The target is a DUF192 domain-containing protein: MTRLVHRHDGNESVLATDVTVADSFLQQARGLMFRSSFPGGSALVFPFDHAAKRTLHMVAVPFDIDALWIRDDRVEHVARLSAWTGIGRGVADTVVELPAGAADSVSEGDVVRLDD

The starting minibinder is: DEEEEFTEAEIEKLLKGLKRVFPNSPEAHEIARVFDETKDKKKALKLVREFFKNNPRLFDDDD

Computed backbone of the complex, before any changes:
């Protein structure tokens, strides 16, 4: 069972247990757009083959989310993105979208990774 | 139809956001203009979905 796990100063927790990996161009193009909700315990993970500046917008996303920009399993940037209008940017080889509030304990520099 | 749950007001928010994120896109402005003229929610959502087939929600800045 794939889980999204978080570690901060030796303290580990599970951020999500219902993980979807968006590894196709079409999945990455759409993400959460046109969905009515994003259930608690869910994560949408966007892997890339290299780190780059990645911009995420909230057009057609009618709910707030927490977003993580991750490089080499460490959080480069964490943001709450507002419904409809949010936009965020960070250096990442992986971007993670979570329901609003799920990343409240996550700070830049923390470890976030997938764990089987 | 539940696939078309966005209200007219929500579509206006969507289109305002679309123009804000893509301010130099003639297509984005045309979609907004057509909705302002017709108030056809289904047509607007179809055009927006087609727009995003080639303009991903998560993109990189010239890597």
């Amino acid at each position: 069972m794939t889980r999204l796990v978080h570690r901060h100063d030796g303290n580990e927790s599970v951020l999500a247990t219902d993980v979807t990996v968006a590894d196709s161009f079409l999945q990455q193009a759409r993400g959460l757009m046109f969905r009515s909700s994003f259930p608690g315990g869910s994560a949408l993970v966007f892997p890339f083959d290299h780190a780059a500046k990645r911009t995420l917008h909230m057009v057609a996303v009618p709910f707030d989310i927490d977003a993580l920009w991750i490089r080499d399993d460490r959080v480069e940037h964490v943001a709450r993105l507002s419904a409809w209008t949010g936009i965020g940017r960070g250096v990442a080889d992986t971007v993670v979208e979570l329901p609003a509030g799920a990343a409240d304990s996550v700070s830049e520099g923390d470890v976030v990774r997938l764990d089987d | 139809d539940e696939e078309e749950e966005f209200t007219e007001a929500e579509i206006e928010k969507l289109l305002k956001g679309l123009k804000r994120v893509f301010p130099n896109s003639p297509e984005a402005h045309e979609i907004a203009r057509v909705f302002d003229e017709t108030k056809d929610k289904k047509k607007a959502l179809k055009l927006v979905r087609e727009f995003f087939k080639n303009n991903p929600r998560l993109f990189d800045d010239d890597d």

Every structure and binding outcome here is computed by prediction; none is measured.

Under K13→I and R20→N, both in the binder's first helix, the predicted interface becomes neither stronger nor weaker. Isoleucine rests against target W84 as lysine does, while asparagine gives up a hydrogen bond to the backbone of target T85, which seems dispensable. The starting design remains the template, meaning the best design so far, on which each mutant is built.

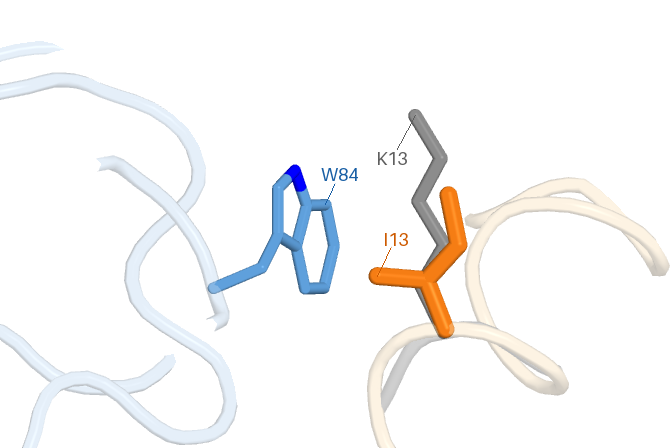
K13→I beside target W84, with the old side chain gray, the new one orange and target residues blue. Dashes in these pictures mark polar contacts in a single prediction; only those that persist from model to model count as bonds in the text.

R20→L versus the template comes out equivalent in prediction. Leucine cannot make arginine's hydrogen bond and instead leans on target T85, apparently an even trade.

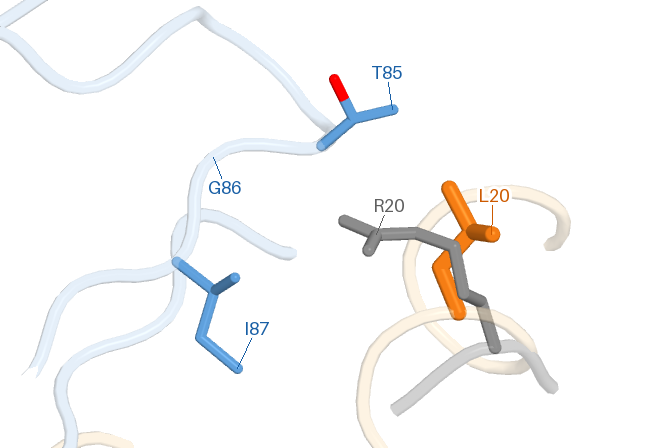
R20→L with target T85, G86 and I87.

Relative to the template, L18→G with L58→K weakens the predicted interaction, and the binder can no longer be placed reliably. Binder L18 only grazes target V59, but L58, on the binder's strand, sits among target F46, F48, L56 and V95. Lysine may bury a charge in this hydrophobic pocket, and glycine may loosen the first helix; either could be responsible.

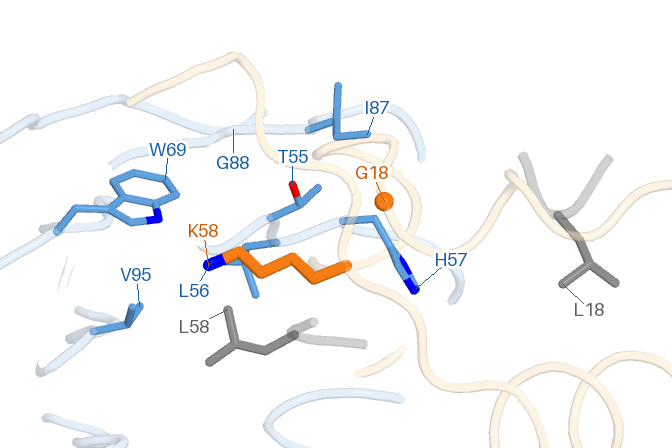
L58→K and L18→G laid onto the template's pose, near target L56, H57 and V95.

With R57→H and D63→T, the modelled interface is about as strong as before. In the loop before the binder's strand, histidine keeps the backbone hydrogen bonds to target A29 and H57, and replaces a salt bridge to target E97 with a hydrogen bond. A full positive charge therefore looks unnecessary. Binder position 63 makes no lasting contact either way.

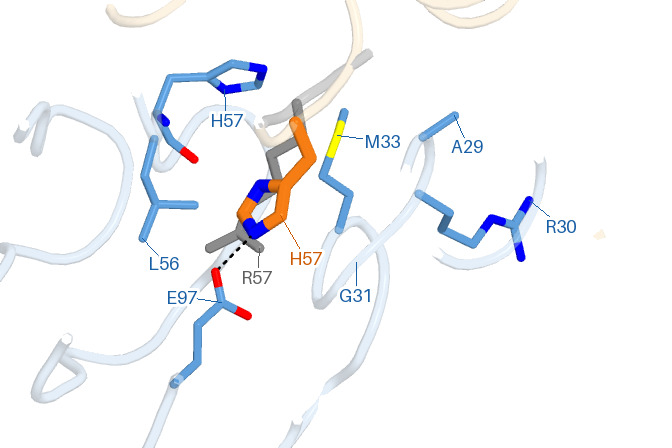
R57→H with target A29, M33, H57 and E97.

Set against the template, D61→H is predicted to be equivalent. Aspartate in the binder's tail hydrogen-bonds to target K53 and T55 and pairs with the charge of target R89, whereas histidine merely lies against R89. The contacts do not explain why this costs so little.

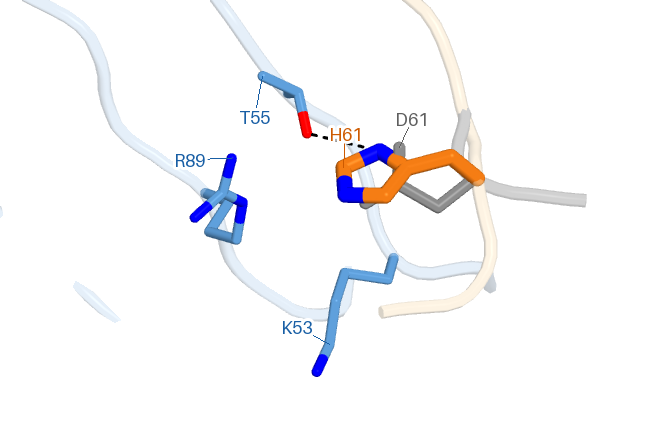
D61→H with target K53, T55 and R89.

Compared with the template, L18→V plus R20→P makes the expected interaction weaker, leaving no trustworthy binding pose. Binder position 20 tolerates asparagine and leucine, so losing the bond to target T85 is an unlikely cause. More plausibly the first helix suffers: proline lacks the backbone NH a helix needs, and branched valine also suits helices poorly.

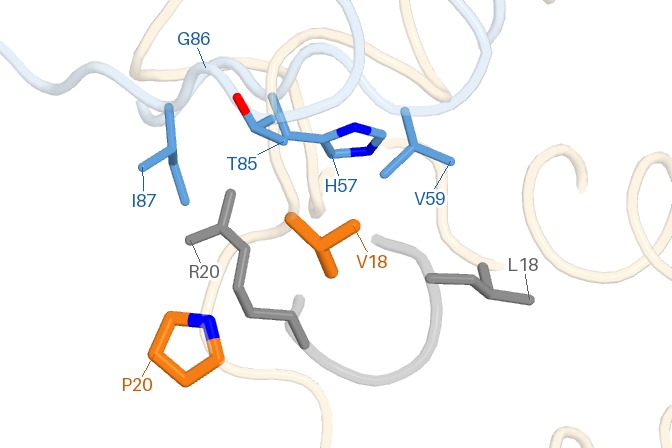
R20→P and L18→V laid onto the template's pose, near target V59, T85 and I87.

Under E2→P and L14→M, the predicted interface becomes stronger, and this mutant becomes the template. Binder position 2 has no stable contact before or after. In the first helix, methionine keeps leucine's contacts with target A60 and W84 but drops V59. Its flexible chain may fit the tryptophan better, though neither change is tested alone.

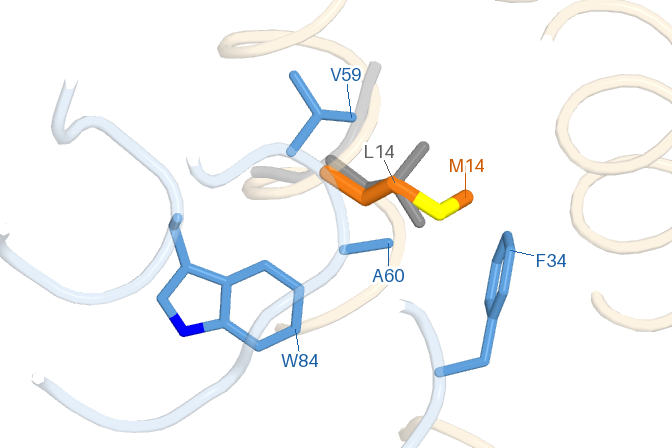
L14→M with target F34, V59, A60 and W84.

R57→Q versus the new template is computed as equivalent and is not kept. Glutamine exchanges the salt bridge to target E97 for a hydrogen bond and also reaches the backbone of target L32. Again, a polar side chain seems able to stand in for the charge.

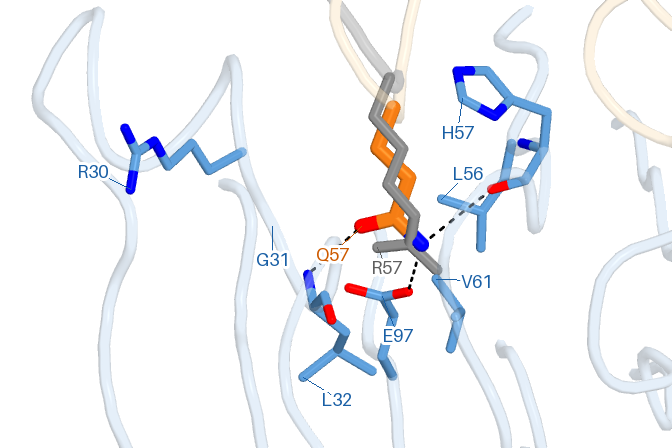
R57→Q with target L32, H57 and E97.

Relative to the template, F6→I with D61→S weakens predicted binding. In the binder's opening loop, phenylalanine spans target F34, A60, P62 and W84, while the smaller isoleucine reaches only W84. Serine keeps the backbone bond to target K53 but loses the salt bridge to R89. Since histidine forfeits that bridge without penalty, the missing aromatic ring is the likelier cause.

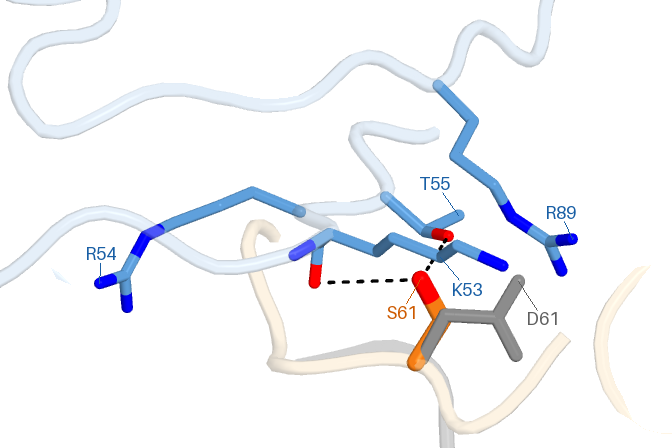
D61→S with target K53, T55 and R89.

With K13→L and L18→I, the modelled interface becomes weaker. Leucine still meets target W84, and isoleucine engages target V59 more fully. However, binder V21 loses target V59, and binder F6 loses target A60 and P62. The branched isoleucine may shift the helix, although its effect is not isolated.

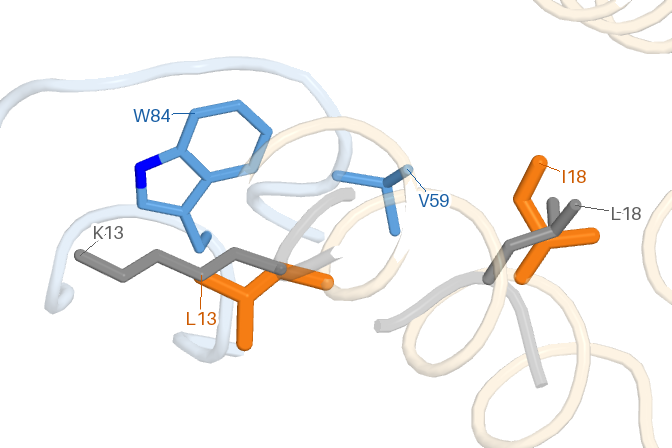
K13→L and L18→I with target V59 and W84.

E3→Y plus D60→A, judged against the template, is a predicted tie. Tyrosine abandons glutamate's contacts with target R30 and F34, and alanine on the binder's strand cannot pair with target R54. Both acids give up salt bridges, which may be worth little where water competes for the charges.

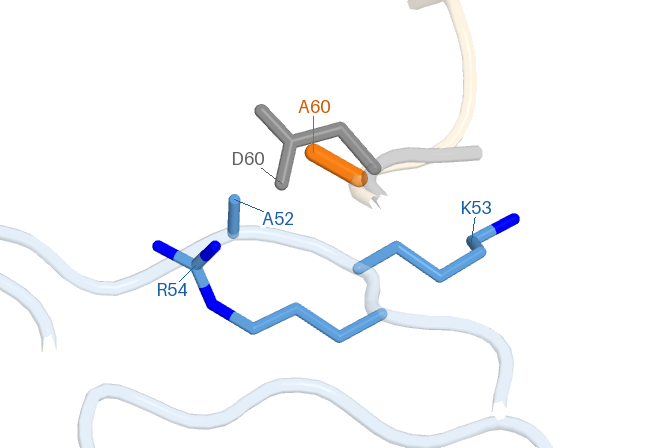
D60→A with target A52, K53 and R54.

Compared with the template, R57→Q with L58→V strengthens the predicted interaction, and both changes carry forward. Glutamine again hydrogen-bonds to target L32 and E97. Valine stays in the pocket of target F46, F48, L56 and V95 while shedding a contact with R54. Because R57→Q alone is neutral, the gain points to valine, alone or in concert with glutamine, perhaps because its branched shape favors a strand.

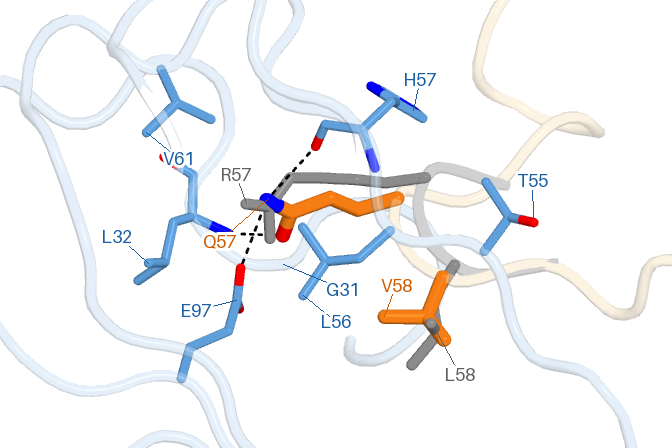
R57→Q and L58→V with target L32, L56, H57 and E97.

Under E10→Q and D63→R, the interface is expected to become stronger, and the template takes both. Glutamine in the first helix lies against target W84 just as glutamate does, and the terminal arginine finds no regular partner. Binder D61 gains a bond to the backbone of target T55, while binder D60 loses its bridge to target R54. These contacts offer no clear explanation.

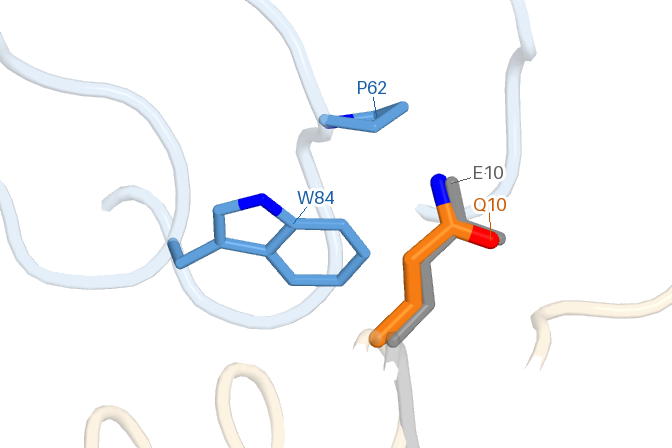
E10→Q with target P62 and W84.

R49→K versus the template is equivalent in prediction. From the binder's third helix, either side chain lies against target F34. Lysine sits near the like charge of target R30, with no evident net cost.

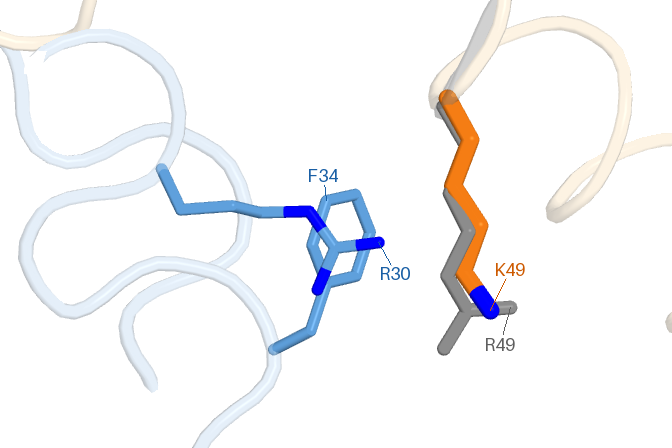
R49→K with target R30 and F34.

Relative to the template, P56→G makes the modelled interaction stronger and is kept. Glycine retains this binder loop's backbone hydrogen bond to target H57, yet both it and binder Q57 let go of target A29. Meanwhile binder L18 settles against target V59. A more flexible loop may let the helices and strand seat better together.

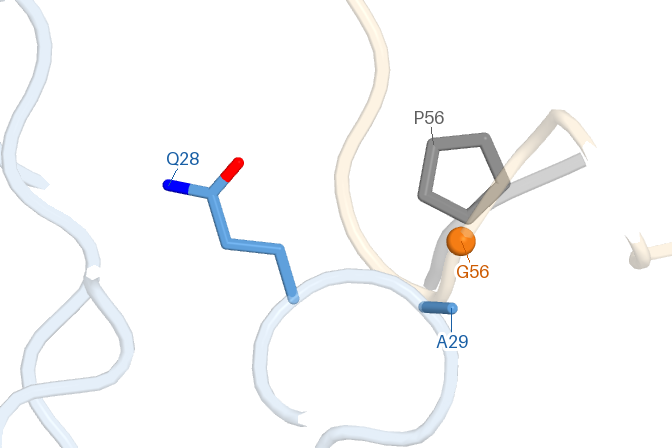
P56→G with target Q28 and A29.

Under M14→F, the predicted interface becomes far weaker, with no dependable placement of the binder. Methionine fits against target A60 and W84, as leucine does in the starting design. A rigid aromatic ring is probably too bulky for that space.

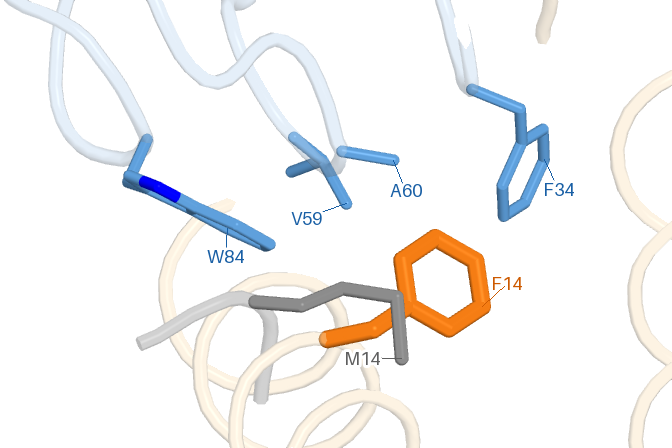
M14→F with target F34, V59, A60 and W84.

Set against the template, E3→G is predicted to bind better and carries forward. By now the glutamate has no consistent partner, and glycine only brushes target F34; elsewhere, binder K16 comes to rest on target T85. Removing an unpaired charge may ease the opening loop's approach to the ring of F34.

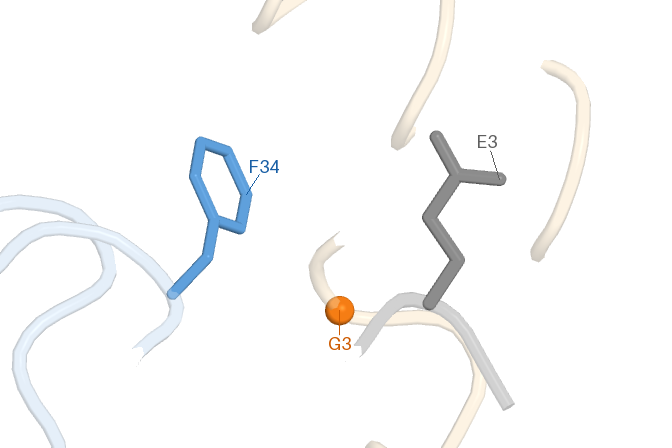
E3→G with target F34.

Compared with the template, V58→E weakens the expected interaction. Glutamate touches target F48, R54 and L56 but loses F46 and V95, and binder D61 loses its backbone bond to target K53. The pocket appears to reject charge, consistent with the earlier mutant carrying lysine here.

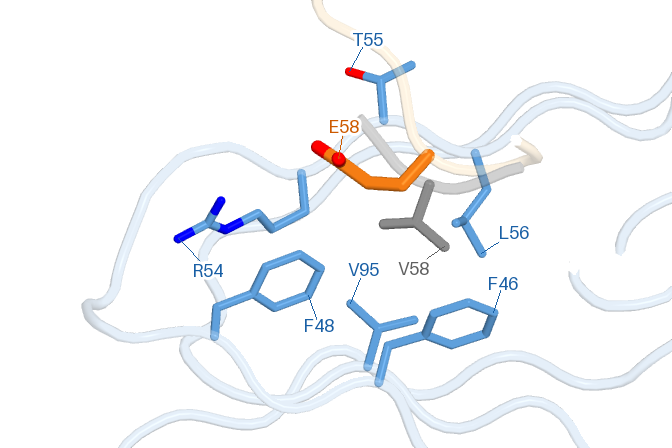
V58→E with target F46, F48, R54, L56 and V95.

With R49→N, the predicted interface becomes neither stronger nor weaker, so the template stands. The shorter asparagine no longer reaches target F34, suggesting that this contact from the third helix contributes little.

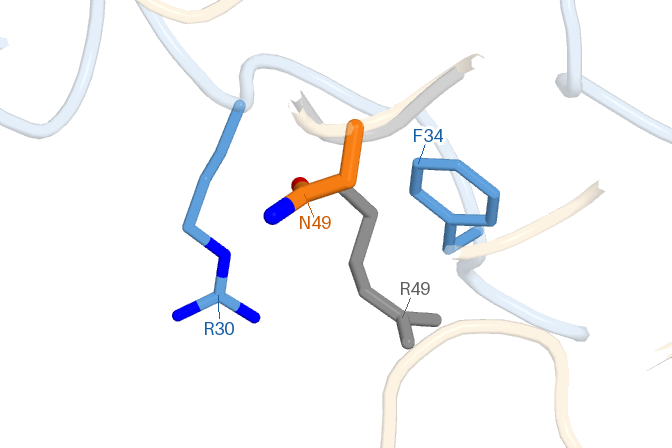
R49→N with target R30 and F34.

The best design overall combines E2→P, E3→G, E10→Q, L14→M, P56→G, R57→Q, L58→V and D63→R, and is predicted to bind far better than the start: DPGEEFTEAQIEKMLKGLKRVFPNSPEAHEIARVFDETKDKKKALKLVREFFKNNGQVFDDDR

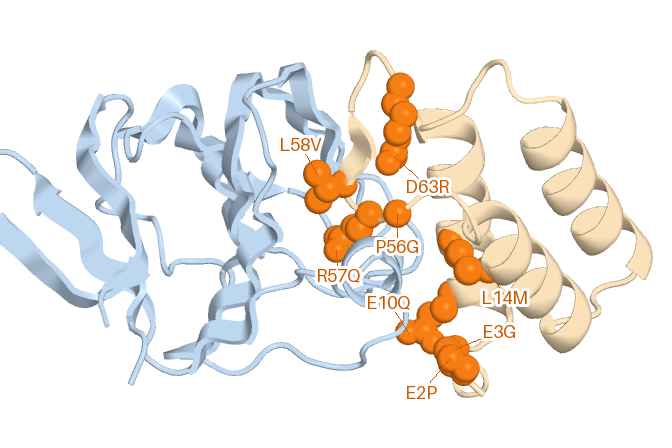
The final complex, with the target pale blue, the binder pale orange and side chains that differ from the start as orange spheres.

For this target, the predictions favor a binder whose strand and flanking loops pair with the backbone of target K53, T55 and H57, here through binder D61, F59 and Q57. Binder position 58 needs a hydrophobic side chain, with valine the best tried, for the pocket of target F46, F48, L56 and V95. Just before it, the predictions favor glycine at binder position 56 and, at 57, a polar side chain that reaches target E97.

They also favor covering the hydrophobic surface around target F34, V59, A60 and W84, with an aromatic ring at binder position 6, a slender nonpolar chain such as methionine at 14, and probably leucine at 18. Glycine suits binder position 3. Binder V21 and F52 also lie against target H57 and V59, though neither is varied, while binder positions 20, 49 and 60 look tolerant. The things to avoid are charge at 58, a bulky ring at 14 and, less certainly, glycine, proline or β-branched residues around positions 18 to 20 of the first helix.